An arginine stands on a helix of our target, a DUF2564 family protein from Paenibacillus. Its side chain offers a binder two kinds of surface: a long hydrocarbon stem and a positively charged tip. Around it lies a mostly helical site with many charged residues and a few loop positions. The binder is a nanobody, and both chains are numbered sequentially, without an antibody numbering scheme.

Target sequence: MTKGEQHQESIKHAEEHAESAIMAAQRAEAMLHDALITSDPQQLRAAQARVTQTQHDIVEARKHMVEFSTMEPFEQQLSSKSEDLHKASVDMVIAKDKSKLPKQVR

Starting nanobody: EVQLVESGGGLVQAGGSLRLSCAASGSIGRIVETGWYRQAPGKQRVVVASISDDGSTKYSNSVKGRFTISRDNAKNTVYLQMNSLKPEDTAVYYCWLLNSLGLLYWGQGTQVTVSS

Modelled complex:
């Protein structure tokens, strides 16, 4: 394999890593959306763990792309997913606070 | 709100030096990687240099040996020392910061122009 072919294979691998992280973020958002609808504490904890893992996956994918000086094809998508997951984490804190409040007896 | 402000760009003759600075303000969180990219007119953005939270650095082949990235963690500031500048280094230089939550922040850019 020539140096040019090795470089293109490394770029392709980094791009596949970014695509995988984007897909994982879509799944984490869906899981959190379902957990927010039910407001079930166990589902919220599981969704929180998935969001945290996915944020880590996005960090690693971005480091991988920087290693090969390739950022452009996925930068907008990665930024969008990073912001969506951050917003989702905030929504999750709000939902946990509501789920902790007992119904008032009137 | 997070803001990144680049400074230190300008016009310089070939063979000269510039030092770019990128100061970050706001609630950034834990920074895991930071660096610089540049975009010349009509060309794609390319990463020039990066530095990780463990202190390891990476450089593009076109700048290796001429440019040095460093950071001051206490000030949340990243530097790019650019020596032996060439007309090919003419571009807008942008800093970027990646935090541990996967959020990426970009600066406004600073123009570097190297005359022959």
């Amino acid at each position: 394999m020539t140096k040019g072919e090795q470089h293109q294979e490394s770029i392709k691998h980094a791009e596949e890593h970014a695509e995988s992280a984007i897909m994982a973020a879509q799944r984490a958002e869906a899981m959190l959306h379902d957990a927010l609808i039910t407001s079930d504490p166990q589902q919220l904890r599981a969704a929180q763990a998935r969001v945290t893992q996915t944020q880590h996956d996005i960090v690693e994918a971005r480091k991988h792309m920087v290693e090969f000086s390739t950022m452009e094809p996925f930068e907008q998508q990665l930024s969008s997913k990073s912001e969506d997951l951050h917003k989702a984490s905030v929504d999750m804190v709000i939902a946990k606070d509501k789920s902790k409040l007992p119904k008032q007896v009137r | 709100e997070v803001q990144l402000v680049e400074s230190g760009g300008g016009l310089v003759q070939a063979g000269g030096s510039l030092r770019l600075s990128c100061a970050a303000s706001g609630s950034i969180g834990r920074i895991v990687e930071t660096g610089w990219y540049r975009q010349a007119p009509g060309k794609q953005r390319v990463v020039v240099a990066s530095i990780s939270d463990d202190g390891s650095t990476k450089y593009s082949n076109s700048v290796k040996g001429r440019f040095t990235i460093s950071r001051d963690n206490a000030k949340n500031t990243v530097y790019l020392q650019m020596n032996s500048l060439k007309p090919e280094d003419t571009a807008v230089y942008y800093c970027w910061l990646l935090n541990s939550l996967g959020l990426l922040y970009w600066g406004q850019g600073t123009q570097v122009t190297v005359s022959s």

That arginine is the target's Arg62. In the starting model, the binder's CDR3 meets it through Leu98, Leu104 and the backbone of Gly102, while binder Leu103 rests against target Ser82 and Glu83. The nanobody's framework also takes part, including a salt bridge from its Arg45 to target Glu72.

All structures and binding effects here come from computation, not experiment. Every mutation is in the binder, and each variant is built on and compared with the reference, the leading design at that point.

## Variant 1: glutamate at 98

Leu98Glu, in CDR3, is predicted to be strongly deleterious. The leucine lies against target Arg62, and with glutamate the binder can no longer be placed reliably. An acid beside an arginine looks attractive on paper, but this position probably needs a nonpolar surface, and a charge is costly to pull out of water.

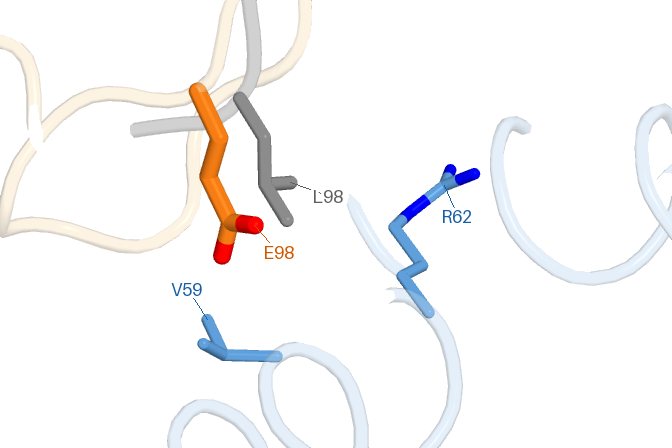
Leu98Glu laid onto the earlier pose near target Val59 and Arg62, with the old side chain gray, the new one orange and target residues blue. Dashes in these pictures mark polar contacts in a single prediction; the text counts only contacts that most of the models share.

## Variant 2: asparagine at 103

With Leu103Asn, predicted affinity is lower. The CDR3 leucine covers target Ser82 and Glu83, whereas the variant has no dependable pose. Although both target residues are polar, a small amide seems a poor replacement for a hydrophobic side chain lying across them.

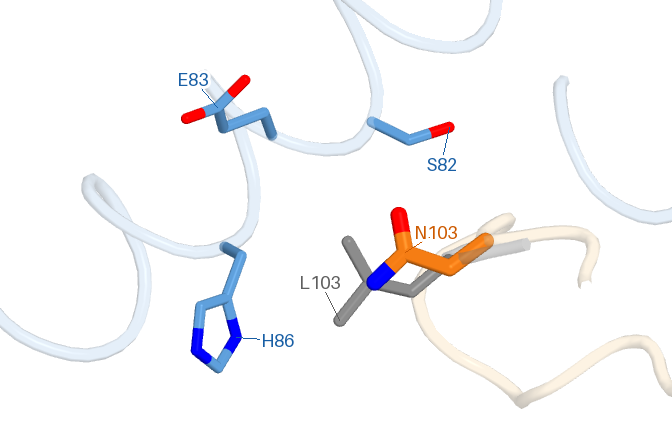
Leu103Asn with target Ser82, Glu83 and His86.

## Variant 3: phenylalanine at 104

Leu104Phe is predicted to be neutral, so the reference stays. The ring keeps leucine's contact with target Arg62 and also reaches Met71 and Glu75. There is apparently room for a larger group at this CDR3 position, but the extra contact brings no clear gain.

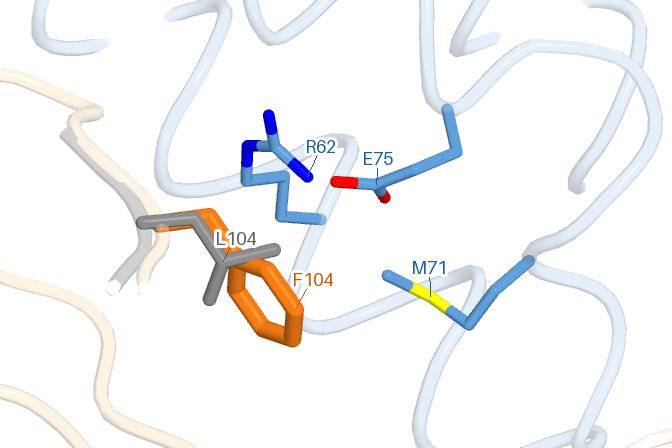
Leu104Phe with target Arg62, Met71 and Glu75.

## Variant 4: phenylalanine at 103

Leu103Phe is predicted to be very helpful and becomes the reference. Phenylalanine still covers target Ser82 and Glu83, and it extends to His86. A broad, rigid ring can lie along a helix surface and meet histidine's own aromatic ring, which plausibly explains the gain.

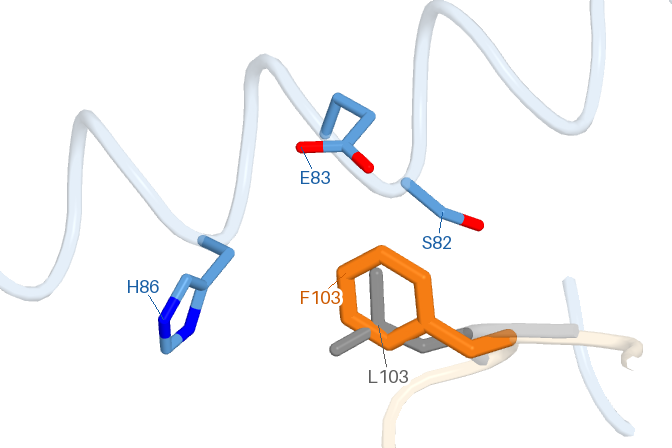
Leu103Phe with target Ser82, Glu83 and His86.

## Variant 5: methionine at 33

Glu33Met, in CDR1, is predicted to be harmful and is dropped. In the current reference, glutamate only grazes target Lys63 and Val66, while methionine settles against Lys63. The closer contact does not explain the loss; giving up a negative charge near a lysine may contribute.

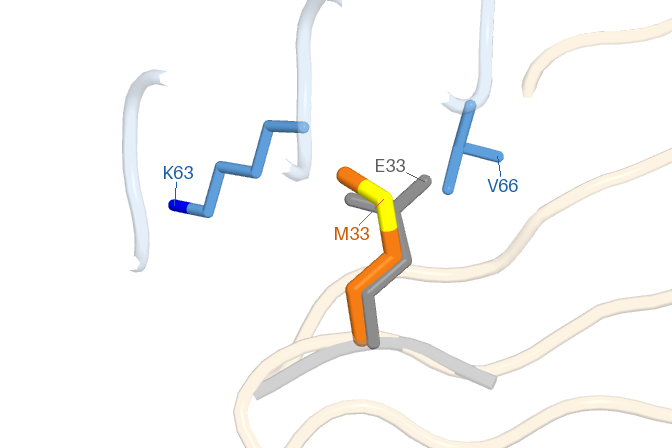
Glu33Met with target Lys63 and Val66.

## Variant 6: asparagine at 100

Ser100Asn leaves predicted affinity about the same and is not adopted. At this CDR3 position, both side chains merely brush target Gln55 and Val59, as expected of a peripheral residue. Elsewhere, binder Val47 gains a backbone hydrogen bond to target Ser69, without evident benefit.

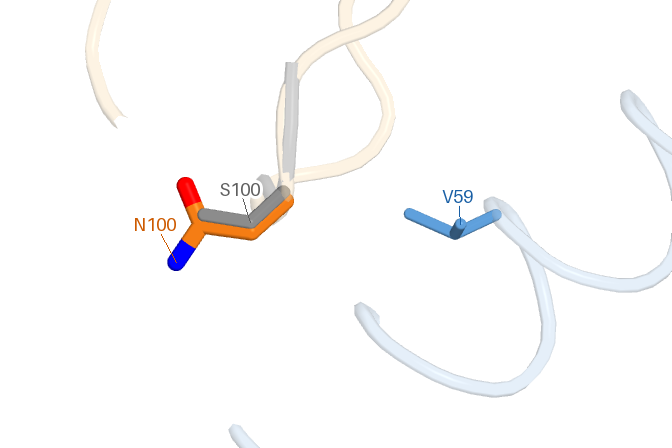
Ser100Asn with target Val59.

## Variant 7: positions 33 and 58

Glu33Met + Lys58Asp is predicted to be harmless, but no improvement, so the reference holds. Met33 again meets target Lys63. In CDR2, lysine's faint contact with target Glu67 gives way to no stable contact for aspartate, and the binder Val47 backbone bond to target Ser69 reappears. Since Glu33Met alone is unfavorable, Lys58Asp seems to offset it, for reasons the contacts leave unclear.

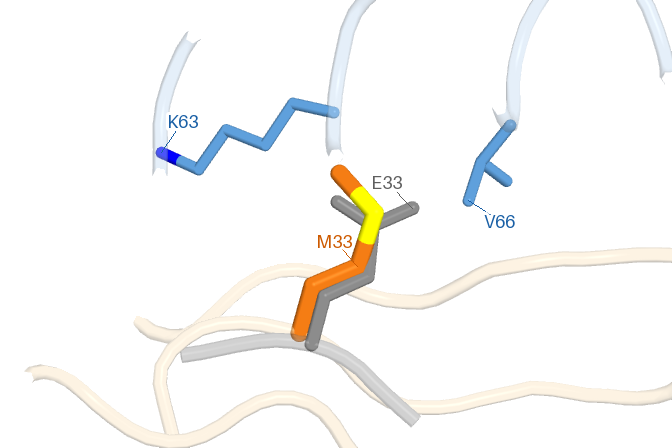
Glu33Met with target Lys63 and Val66.

## Variant 8: positions 100 and 104

For Ser100Asn + Leu104Met, predicted affinity is higher, and both mutations enter the reference. Asn100 only skims target Val59. Met104 lies against target Arg62 and Met71, as leucine does in the outgoing reference, so the contacts show no obvious cause. Ser100Asn alone is neutral, which hints that the flexible methionine fits better, although the two mutations could depend on each other.

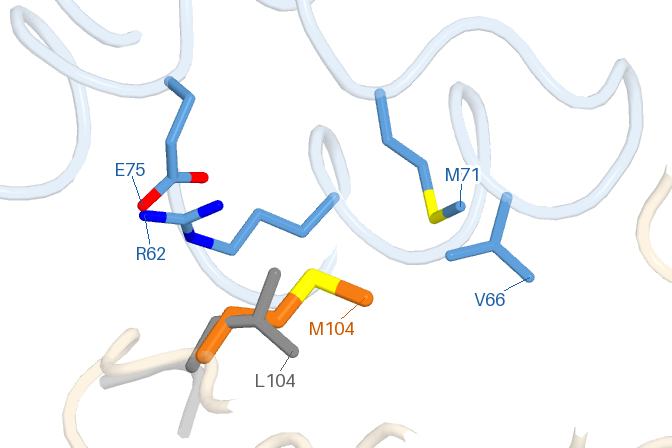
Leu104Met with target Arg62, Val66, Met71 and Glu75.

## Variant 9: positions 102 and 103

Gly102Val + Phe103Asn is predicted to be highly deleterious. In the reference, the Gly102 backbone hydrogen-bonds to target Arg62 and Ser82, next to the Phe103 ring. The variant yields no trustworthy pose. Branched valine may crowd the backbone's approach, but asparagine at 103 is already unfavorable alone, so the blame cannot be divided.

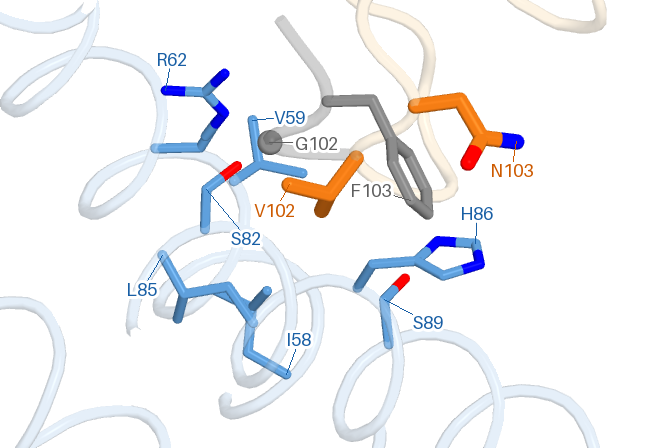
Gly102Val + Phe103Asn with target residues including Arg62, Ser82 and His86.

## Variant 10: positions 32 and 102

Predicted affinity is much lower with Val32Ile + Gly102Arg. Binder Val32, in CDR1, normally sits against target Val59, but here the complex cannot be modelled with confidence. Isoleucine is a modest enlargement, whereas arginine adds bulk and positive charge near target Arg62. That makes the loss of glycine the likelier cause, though neither mutation is tested alone.

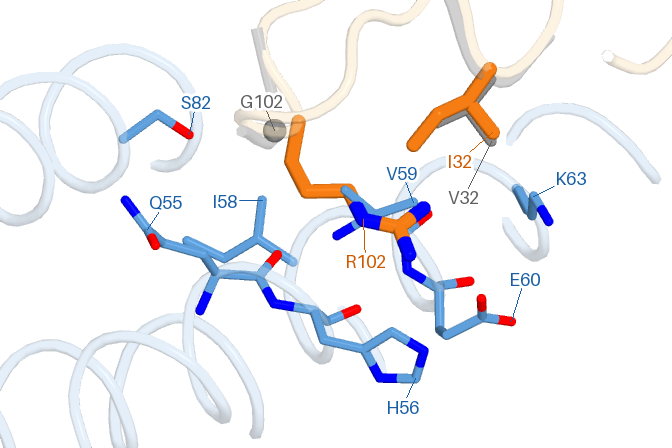
Val32Ile + Gly102Arg laid onto the earlier pose, with target residues including Val59, Lys63 and Ser82.

## Variant 11: positions 33 and 98

Glu33Met + Leu98Ile is predicted to be beneficial, and the pair is carried forward. Met33 turns glutamate's glancing contact into a firmer one with target Lys63. Ile98 keeps leucine's contact with target Arg62 and adds Lys63, so the two hydrophobic residues may jointly cover the lysine's stem. Because Glu33Met is unfavorable on an earlier reference, the gain probably depends on isoleucine or on the combination.

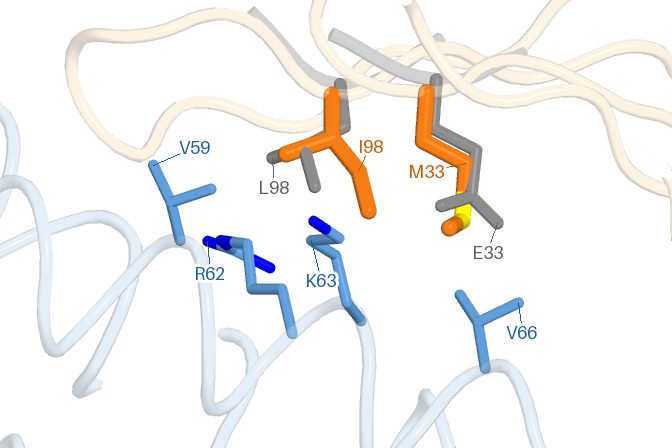
Glu33Met + Leu98Ile with target Val59, Arg62, Lys63 and Val66.

## Variant 12: positions 98 and 104

Ile98Leu + Met104Leu is predicted to be very harmful. Leu98 still meets target Arg62 and Lys63, but Leu104 retains only Arg62, and both it and binder Val47 lose target Met71. Poorer coverage of that methionine may matter, as may the shape at 98. Even swaps among similar hydrophobic residues can carry a large predicted cost.

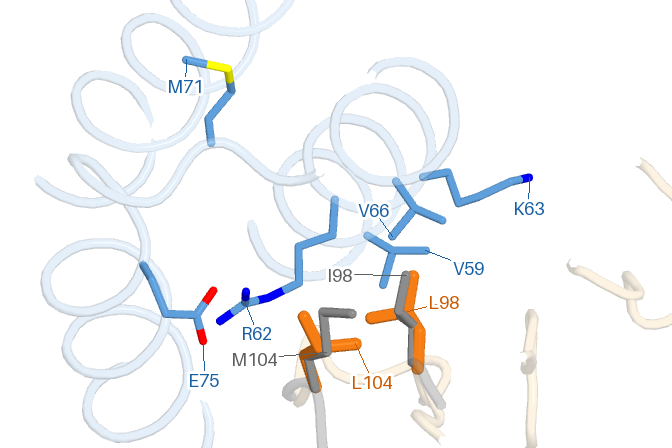
Ile98Leu + Met104Leu with target residues including Arg62, Lys63 and Met71.

## Variant 13: positions 96 and 98

With Trp96Met + Ile98Tyr, both in CDR3, predicted affinity is far lower. Methionine hardly reaches target Val66, which tryptophan covers. Tyr98 keeps target Arg62 and Lys63 and adds Val59, including a hydrogen bond to its backbone.

The pose shifts, however. New contacts, such as a hydrogen bond from binder Ser52 to target Glu67, come at the expense of the Arg45 salt bridge to target Glu72 and binder Val47's hold on target Val66 and Ser69. Redistributing bulk in CDR3 seems to unseat the framework.

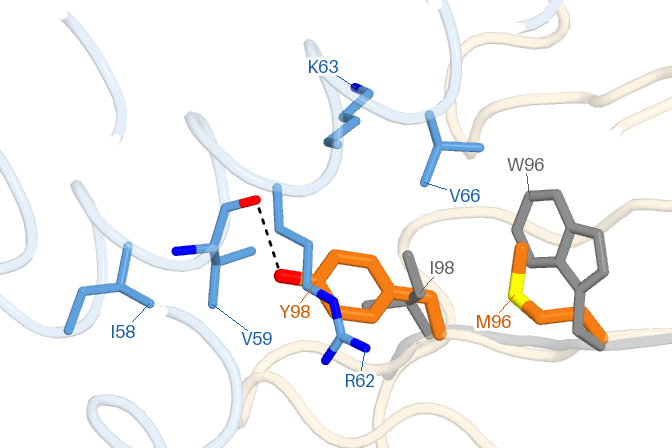
Trp96Met + Ile98Tyr with target residues including Val59, Arg62 and Val66, the old binder laid onto the new pose.

## Variant 14: positions 98 and 103

Ile98Leu + Phe103Leu is predicted to be strongly deleterious. Position 98 stays on target Arg62 but trades Lys63 for Val59, and position 103 keeps target Ser82 and Glu83 but loses His86. Each mutation gives up a contact that arrived with an earlier improvement, so either could contribute.

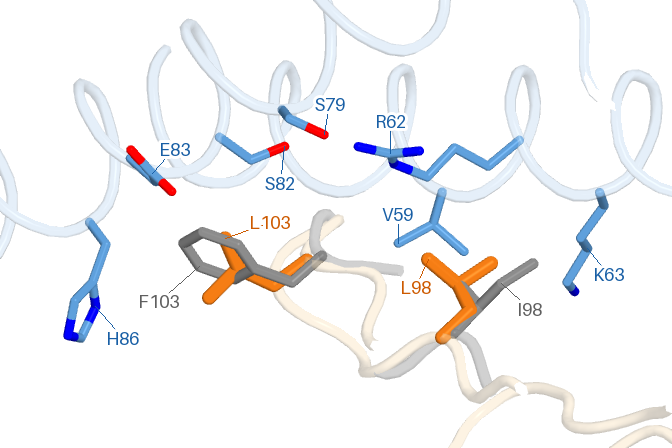
Ile98Leu + Phe103Leu with target residues including Arg62, Lys63 and His86.

## Variant 15: positions 103 and 104

Phe103Asn + Met104Asp is predicted to be harmful. Asp104 forms a salt bridge with target Arg62 in place of methionine's contacts with Arg62 and Met71, while Asn103 leaves the ring's site and only grazes target Val93.

The binder moves, gaining contacts through Met33 and Val47 but losing others, including its Val32 contact with target Val59 and its Arg45 salt bridge to target Glu72. The new charge pair does not appear to repay these losses, though it may soften them.

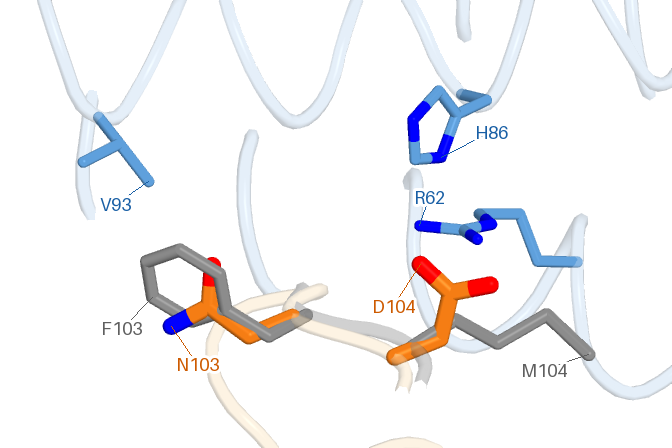
Phe103Asn + Met104Asp with target Arg62, His86 and Val93, the old binder laid onto the new pose.

## Variant 16: positions 100 and 103

Asn100Val + Phe103Met gives much lower predicted affinity. Val100 stays as loosely engaged with target Gln55 and Val59 as asparagine. Met103 lets go of target Ser82 and Glu83 and only brushes Arg62 and His86. The contacts point toward 103, where a flexible hydrophobic chain seems unable to stand in for a flat ring.

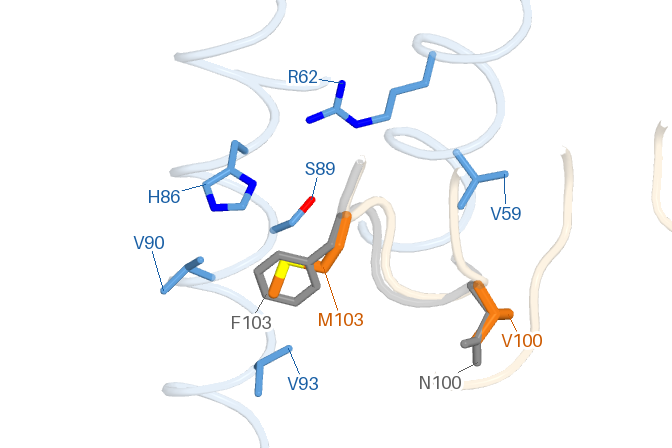
Asn100Val + Phe103Met with target residues including Val59, Arg62 and His86, the old binder laid onto the new pose.

## Variant 17: positions 101 and 103

Leu101Phe + Phe103Gln is predicted to be very harmful. Phe101, in CDR3, replaces leucine's scattered light contacts with a solid one to target His86. Gln103, however, makes only weak contact with target Arg62, Ser82, Glu83 and His86. Reaching the histidine from another position apparently cannot replace a ring spanning the whole patch.

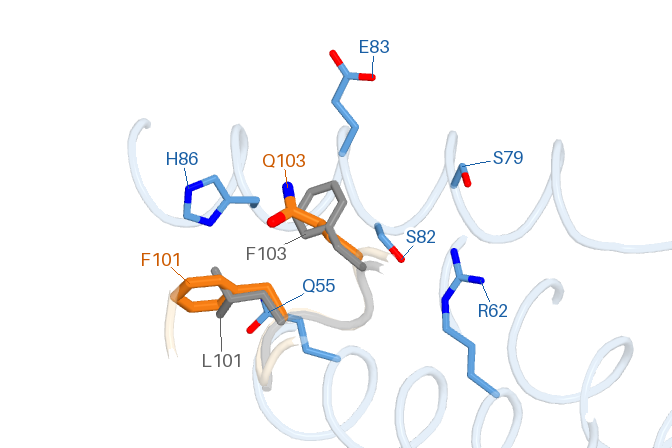
Leu101Phe + Phe103Gln with target residues including Ser82, Glu83 and His86.

## Variant 18: leucine at 103

Phe103Leu alone is predicted to be strongly deleterious. Leucine keeps target Ser82 and Glu83 but falls short of His86. Binder Leu101 picks up that histidine and binder Met33 gains target Val66, yet neither rescues the variant. This single mutation isolates the ring's predicted value, and could by itself account for the large loss in variant 14.

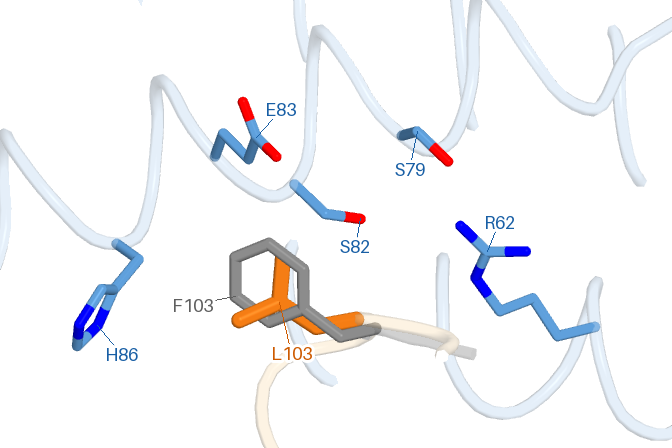
Phe103Leu with target residues including Ser82, Glu83 and His86.

## What this target wants

The best design is variant 11, which carries Glu33Met + Leu98Ile + Ser100Asn + Leu103Phe + Leu104Met. Its predicted affinity is much higher than the starting nanobody's, and its interface is modelled with confidence.

Final nanobody: EVQLVESGGGLVQAGGSLRLSCAASGSIGRIVMTGWYRQAPGKQRVVVASISDDGSTKYSNSVKGRFTISRDNAKNTVYLQMNSLKPEDTAVYYCWLINNLGFMYWGQGTQVTVSS

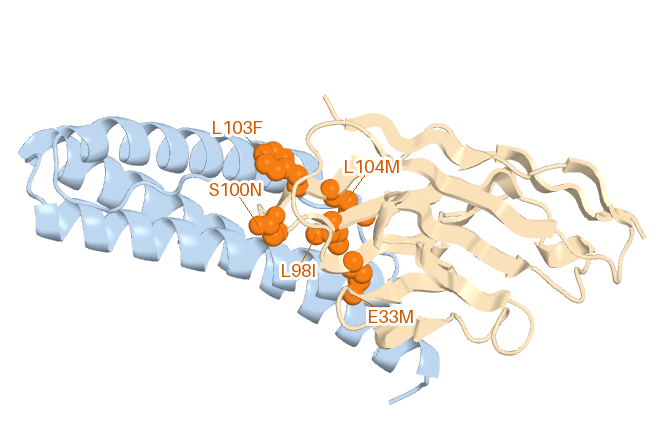
The whole final complex, with the target pale blue, the binder pale orange and side chains that differ from the start as orange spheres.

Although the site is rich in charge, the predictions favor covering it with well-shaped hydrophobic side chains. The clearest preference is for phenylalanine at binder position 103, across target Ser82, Glu83 and His86. Around target Arg62, they favor isoleucine at 98, which also reaches Lys63, and methionine at 104, which also reaches Met71. Glycine looks best left at 102, where its backbone bonds to target Arg62 and Ser82, though it is only ever replaced alongside another mutation. Met33 is supported only in combination, and peripheral position 100 accepts serine or asparagine.

The favored design also keeps a broad supporting surface: binder Val32 on target Val59, Trp96 on Val66, and framework Tyr37, Arg45, Val47 and Trp106 along the target stretch from Val66 to Glu75, including the salt bridge to Glu72.

The predictions argue against an acid at 98, smaller or polar replacements for the ring at 103, and added bulk at 102. They also disfavor combinations that gain a hydrogen bond or salt bridge in CDR3 while pulling the framework off its contacts.